# Side-chain edits in a minibinder against a DUF3568 family protein

Target sequence: MGKSKAVGWAALLLMLAGGCAGLEPVSQKDMESRIYDAPYELVFKAVVSVLEQKGHRITKAEREQGLIDTEPVEVKYRRVRISAEVRPVGKQRTEVRARIELAERGLMGSTYKPEPPKMTMYDDLFTEIELQVYREHFLKIERK

Starting binder sequence: SSREKRLNSLLSFDDFAELLEKISKDNPKYKKKADKIIAEFQANPDSKKLAAQIAALIFKILQ

Backbone model:
Amino acid sequence: MGKSKAVGWAALLLMLAGGCAGLEPVSQKDMESRIYDAPYELVFKAVVSVLEQKGHRITKAEREQGLIDTEPVEVKYRRVRISAEVRPVGKQRTEVRARIELAERGLMGSTYKPEPPKMTMYDDLFTEIELQVYREHFLKIERK
Amino acid sequence: SSREKRLNSLLSFDDFAELLEKISKDNPKYKKKADKIIAEFQANPDSKKLAAQIAALIFKILQ
């Protein structure tokens, strides 16, 4: 059953627009995934577009399995690789699970050492994907 | 496809703010909220969260 215009839509918009108001800490698994209220094909395209816009070269984009992989990118003293898995979890709901592999080196060092990515790196990535999903929606509305 | 490319190029963060300003003129119910969030975005145009709030409001108005 779809959501009613009055109740279901308002609750959905509140969840999206209000952000997380919860007081509980976010686990590592929760930090690495987000659900978008959009169909699979639109979200898959959005993820690929965001990774390319961030400067990542796509090495795998398997639409049937929802797998996306990239080459590591080095900027200053930081090396970042991003991979993603895109899965339908409902008719108009799609989950993106991302893995950010971060490594850093010091000014005096020549060896990159793995570092855990911060919540802000994941939040930034997923927010960029959200924006791209909206862009795809708006383009769809303006087509004839 | 050049028409589609032009439409794609109009969907930057600044384009979202411009679009919201335009459609809010025809939607007085949302005018006050739109003006407030556009002003906040103009003061911090690198904020992806503000850009997302603008996009969400556009989506709400256009439904």
């Amino acid at each position: 059953m779809g959501k009613s215009k009055a109740v279901g839509w308002a609750a959905l918009l509140l969840m999206l627009a209000g952000g997380c108001a919860g007081l509980e800490p976010v686990s590592q698994k929760d930090m690495e995934s987000r659900i978008y209220d959009a169909p699979y094909e639109l979200v898959f395209k959005a993820v690929v577009s965001v990774l390319e816009q961030k400067g990542h070269r796509i090495t795998k984009a398997e639409r049937e399995q929802g797998l996306i992989d990239t080459e590591p990118v080095e900027v200053k003293y930081r090396r970042v690789r991003i991979s993603a898995e895109v899965r339908p979890v409902g008719k108009q709901r799609t989950e993106v699970r991302a893995r950010i592999e971060l490594a850093e080196r010091g000014l005096m060092g020549s060896t990159y050492k793995p570092e855990p990515p911060k919540m802000t790196m994941y939040d930034d990535l997923f927010t960029e994907i959200e924006l791209q999903v909206y862009r795809e929606h708006f383009l769809k509305i303006e087509r004839k | 496809s050049s028409r589609e490319k032009r439409l794609n190029s109009l969907l930057s963060f600044d384009d979202f703010a411009e679009l919201l300003e335009k459609i809010s003129k025809d939607n007085p119910k949302y005018k006050k909220k739109a003006d407030k969030i556009i002003a906040e975005f103009q003061a911090n145009p690198d904020s992806k969260k503000l850009a997302a709030q603008i996009a969400a409001l556009i989506f709400k108005i256009l439904q």

The target is a DUF3568 family protein from a Deltaproteobacteria bacterium. The site is a helical surface comprising target Q53 and residues from D123 to E142, with both hydrophobic and charged side chains. The 63-residue binder starts without a reliable pose on it. All structures and effects described here are predictions, and none rests on a binding measurement.

## L10E and L11Q

Editing two binder loop residues, L10E and L11Q, is predicted to improve binding. Neither E10 nor Q11 touches the target consistently, so direct contacts do not explain the gain. Both edits carry forward.

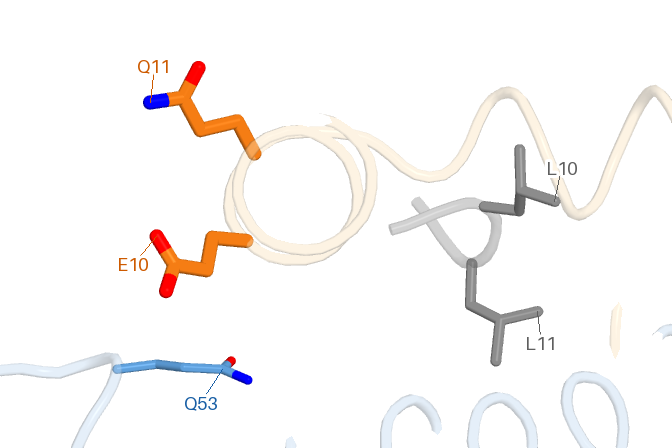
L10E and L11Q are shown with target Q53, with old side chains in gray, new ones in orange and target residues in blue. Only one of the repeated predictions is pictured each time, with dashes for its possible hydrogen bonds; the text counts only contacts that most of the models share.

## D15W and A55V

With D15W and A55V, the candidate ranks far lower and has no dependable pose. In the best design so far, D15 in binder helix 1 forms a salt bridge with target R135, and A55 in helix 3 rests against target Y134 and F138. Lost charge pairing or added bulk could be responsible. Neither edit is kept.

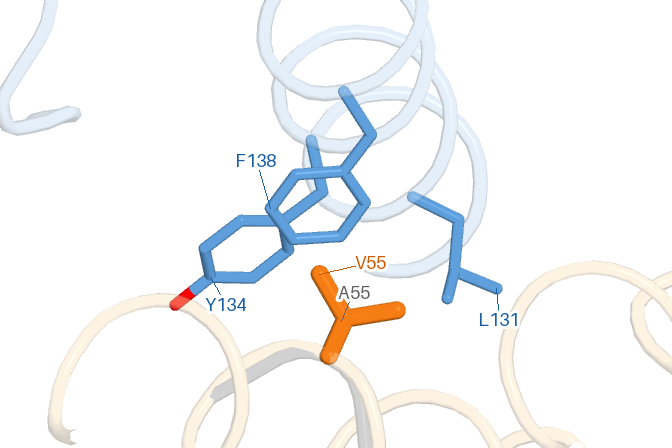
A55V is shown with target L131, Y134 and F138.

## Q11M

Q11M alone makes the modelled interaction stronger and is retained. Binder Q11 has no lasting contact, whereas M11 packs against target F138 and makes a backbone hydrogen bond to target R135. The pose shifts, and binder L19 loses contact with F138. Methionine's flexible, nonpolar side chain probably suits the aromatic ring better than glutamine's amide.

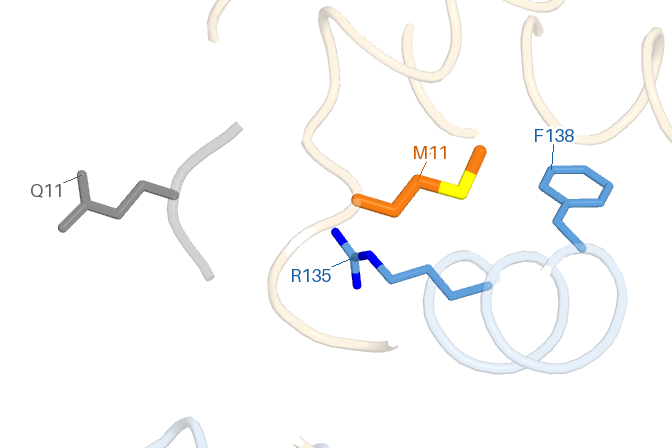
Q11M is shown with target R135 and F138.

## E4Y, K49Y and A51M

The candidate carrying E4Y, K49Y and A51M underperforms badly in silico and is discarded, with no reliable placement. Binder E4 and A51 only graze target L139 and L131, respectively, but K49 in helix 3 forms a salt bridge with target D123. Tyrosine cannot supply that charge, which may contribute.

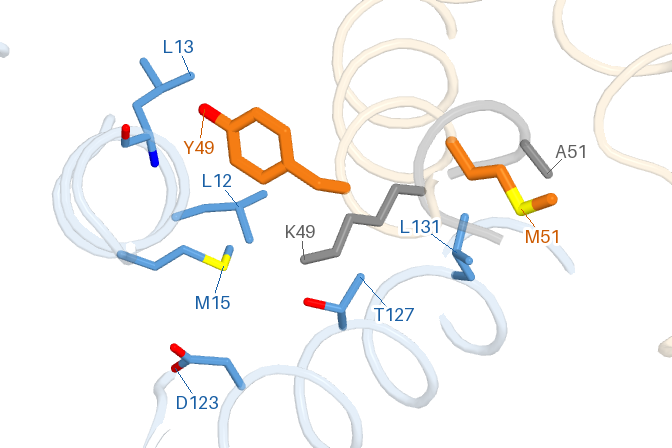
K49Y and A51M are shown with target L12, L13, M15, D123, T127 and L131.

## L7M, N8V, F16Q and I58V

Together, L7M, N8V, F16Q and I58V are predicted to impair binding severely and are dropped. No convincing pose remains. Binder loop residues L7 and N8 only brush the target, whereas F16 packs against target L131, R135 and F138, and I58 against F138. A polar glutamine and a shorter valine may weaken this hydrophobic cover.

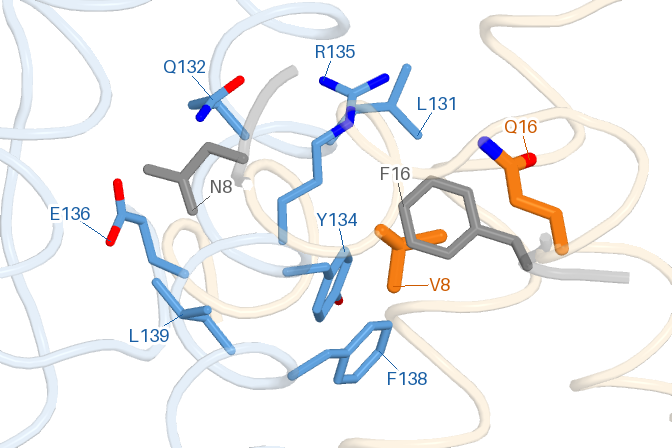
N8V and F16Q are shown with target L131, Q132, Y134, R135, E136, F138 and L139.

## S9K and L19Y

S9K in the binder's loop and L19Y in helix 1 yield a candidate that ranks much lower and is set aside. Its placement is uncertain. Neither original residue holds a steady target contact at this stage, so the contacts leave the drop unexplained.

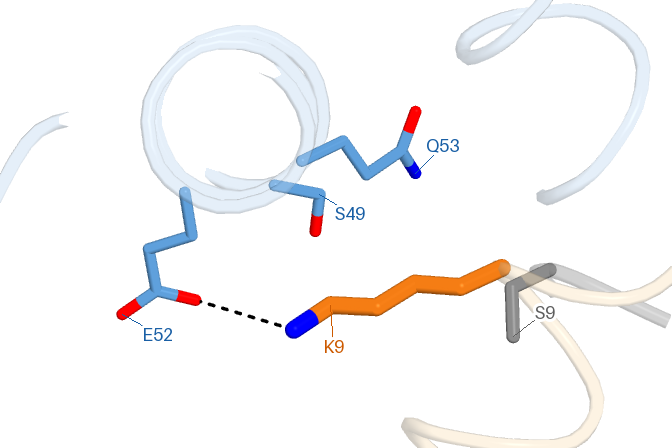
S9K is shown with target S49, E52 and Q53.

## M11Q, A51H, I58A and L62F

Combining M11Q, A51H, I58A and L62F gives what is expected to be a far weaker binder, without a reliable pose. The edits replace two residues that pack against target F138, M11 and I58, and enlarge A51 and L62 beside target L131 and I141. Reversing the earlier methionine edit plausibly accounts for part of the loss. None is kept.

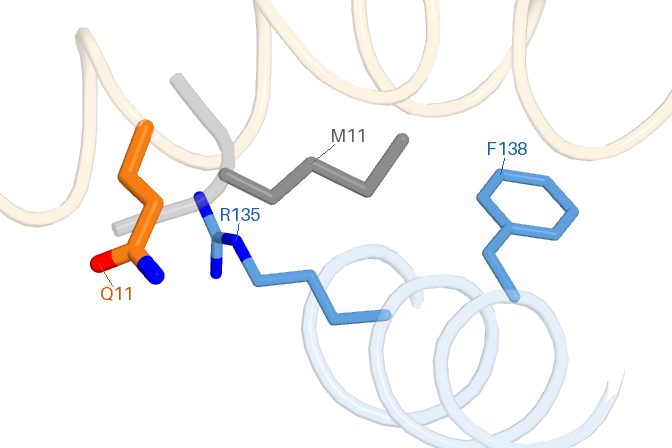
M11Q is shown with target R135 and F138.

## F16I, I23K, K31Q and A52V

The candidate with F16I, I23K, K31Q and A52V outperforms the best design so far in silico, and all four edits carry forward. Binder V52 retains alanine's contact with target L131 and also reaches E130. I16 keeps L131 but gives up R135 and F138, while binder L19 and L62 gain contact with F138 in a shifted pose. Positions 23 and 31 have no steady target contact before or after. The gain may reflect redistributed packing, but no single edit can be credited.

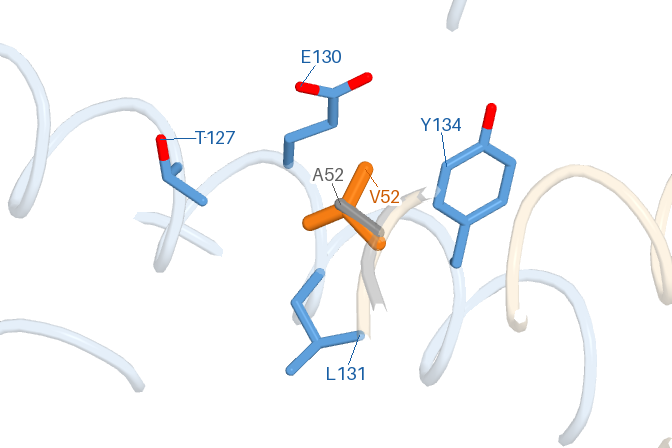
A52V is shown with target T127, E130, L131 and Y134.

## L7P, S9K and L19Y

The modelled interaction gets much weaker with L7P, S9K and L19Y, so this candidate is dropped. The pose moves, and binder Y19 merely skims target E142, whereas L19 packs against F138. K9 loses serine's faint contact with target Q132, and position 7 remains without a steady partner.

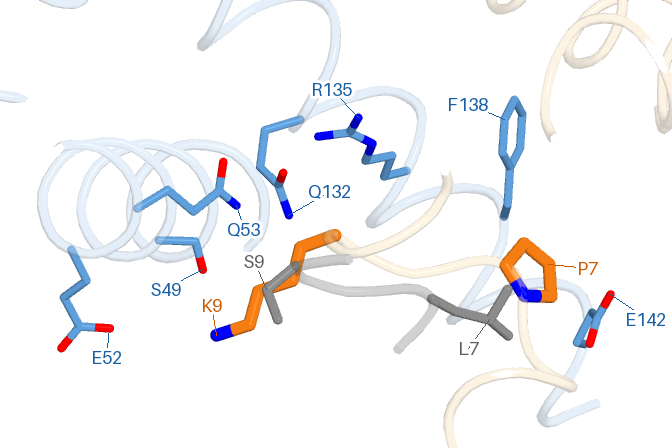
S9K and L7P are shown with target S49, E52, Q53, Q132, R135, F138 and E142.

## I58W

I58W, a single edit in binder helix 3, ranks far lower and is not retained. Isoleucine packs against target F138, but with tryptophan no credible pose is found. The large indole ring probably does not fit the available space.

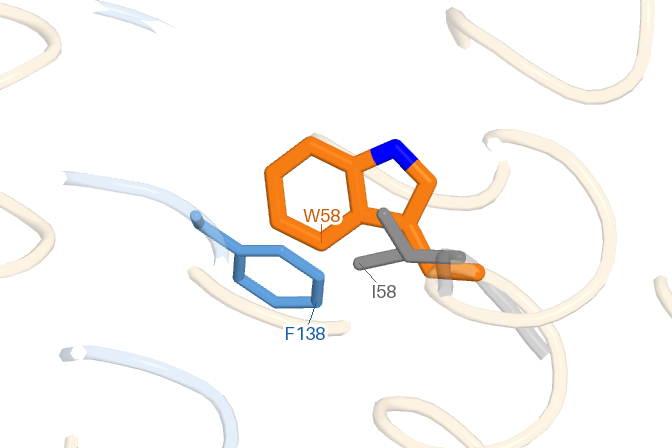
I58W is shown with target F138.

## L19I, F59Y and L62E

L19I, F59Y and L62E are predicted to impair binding sharply and are discarded. Binder Y59 preserves phenylalanine's contacts with target Y134 and H137, but I19 and E62 both lose F138, with E62 keeping only I141. Binder I16 also leaves target L131, while N8 gains L139. Reduced packing around F138 and a new charge beside hydrophobic I141 are plausible causes.

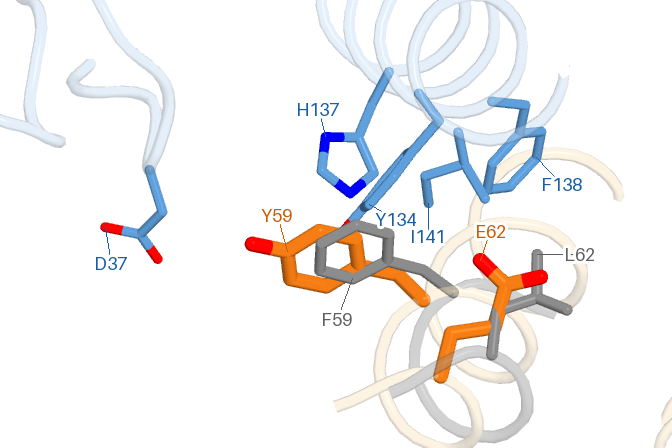
F59Y and L62E are shown with target D37, Y134, H137, F138 and I141.

## E4H, L7P and L19Y

With E4H, L7P and L19Y, the candidate is expected to be a stronger binder and becomes the best design so far. Binder positions 4 and 7 still lack steady contacts. In a shifted pose, Y19 keeps leucine's packing against target F138 and adds packing and a hydrogen bond with E142. Tyrosine offers a ring for one neighbour and a hydroxyl for the other, although its contribution is not isolated. Both earlier L19Y candidates also carry S9K, which may have masked a benefit.

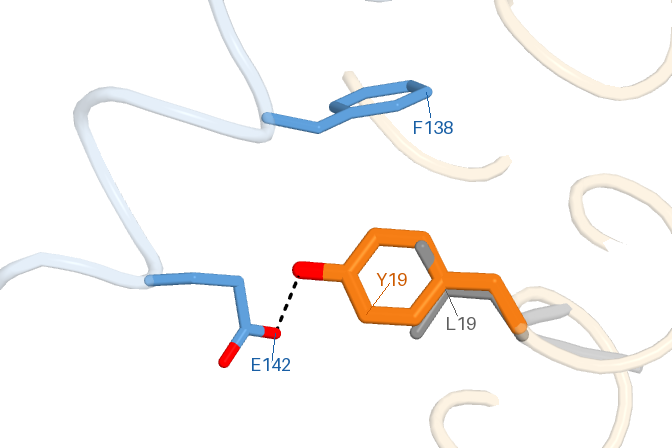
L19Y is shown with target F138 and E142.

## S9N, K36V, V52Y and Q53V

The binder edits S9N, K36V, V52Y and Q53V underperform by a wide margin in silico, leave no dependable pose and are dropped. Binder S9 now makes a backbone hydrogen bond to target Q132, and V52 packs against target E130 and L131. Larger side chains may disturb either position. Binder K36 and Q53 have no steady target contacts to lose.

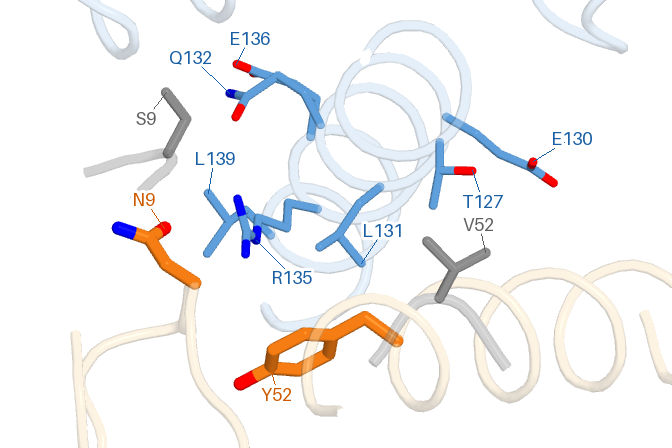
V52Y and S9N are shown with target T127, E130, L131, Q132, R135, E136 and L139.

## M11Q and Y19L

Reverting two positions with M11Q and Y19L makes the modelled interaction much weaker, so neither edit is kept. Binder Q11 loses methionine's contacts with target R135 and F138, while L19 loses E142 and only grazes F138. As the pose shifts, binder F59 gains F138 and I16 loses target L131. The result supports methionine and tyrosine as a pair.

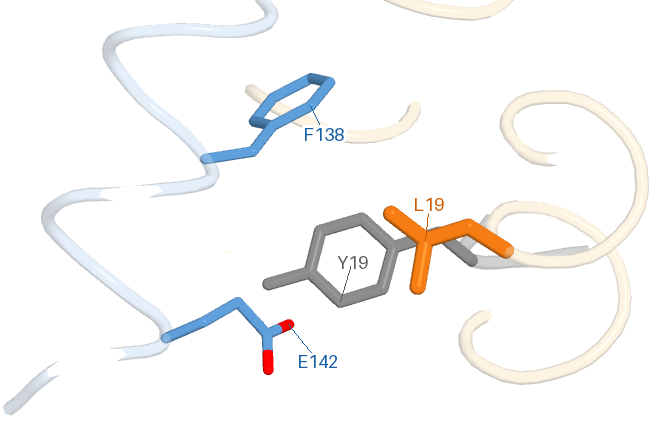
Y19L is shown with target F138 and E142.

## S9D, K49P, A51V and A55G

A candidate bearing S9D, K49P, A51V and A55G ranks far lower and is set aside, its placement unresolved. K49P removes the charge that pairs with target D123, and proline and glycine may both destabilize binder helix 3. The edits also alter residues touching target Q132 (S9), L131 (A51), and Y134 and F138 (A55), so the cause cannot be assigned.

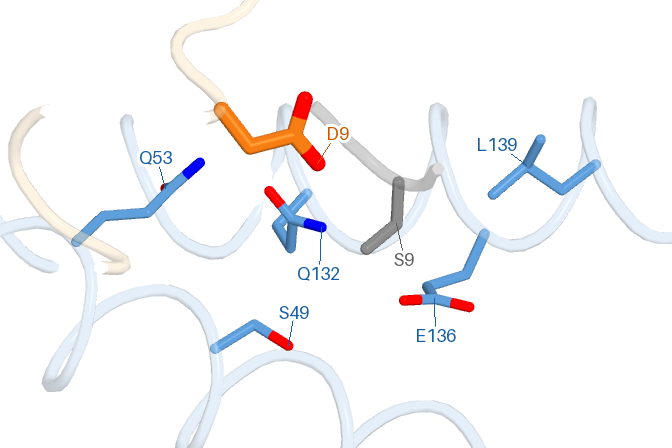
S9D is shown with target S49, Q53, Q132, E136 and L139.

## S9K

On its own, S9K is predicted to impair binding greatly and is not kept. The pose shifts, the backbone hydrogen bond to target Q132 disappears, and binder K9 finds no steady partner. Serine's small size may let the loop approach the target, consistent with the poor ranking of every candidate carrying lysine, asparagine or aspartate here.

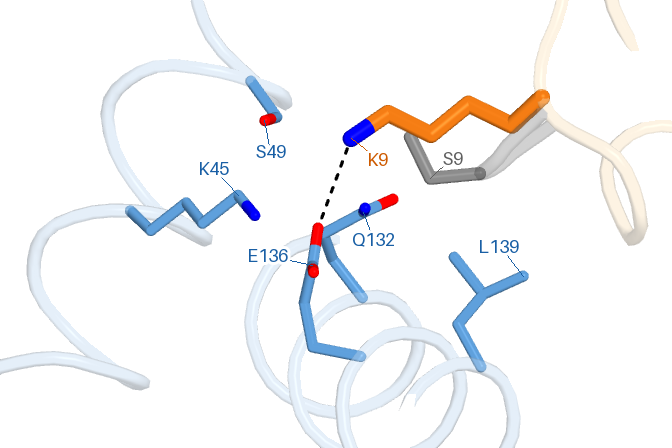
S9K is shown with target K45, S49, Q132, E136 and L139.

## The final design and the target's preferences

The best design overall is the candidate that adds E4H, L7P and L19Y. It ranks far higher than the start and has a confidently predicted interface.

Final binder sequence: SSRHKRPNSEMSFDDIAEYLEKKSKDNPKYQKKADKIIAEFQANPDSKKLAVQIAALIFKILQ

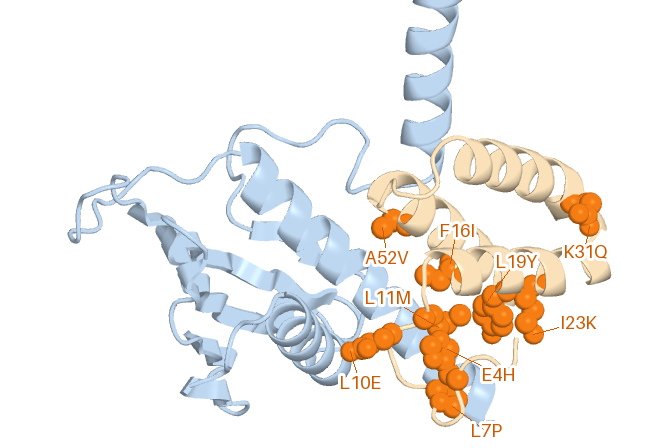
The final complex is shown with the target in pale blue, the binder in pale orange and side chains that differ from the start as orange spheres.

The predictions favor hydrophobic packing around target F138, supplied by binder M11, Y19, A55, I58 and L62. Binder F13, I16, A51 and V52 cover target L131, while A55, A56 and F59 meet Y134. Binder F59 also reaches target H137, and L62 reaches I141.

Polar contacts border this patch. Binder K48 pairs with target D124 and E128, and K49 with D123, suggesting that positive charge suits this end of helix 3. Binder Y19 and E10 hydrogen-bond to target E142 and Q53, while S9 and M11 make backbone hydrogen bonds to Q132 and R135.

Single edits give the clearest guidance: the predictions favor methionine over glutamine at binder position 11, serine over lysine at 9, and isoleucine over tryptophan at 58. Less directly, they favor tyrosine at 19 when S9 is present, small residues at 51 and 52, and alanine at 55. Combined edits also argue tentatively against removing the charge at 49, adding one at 62, or placing proline or glycine in helix 3.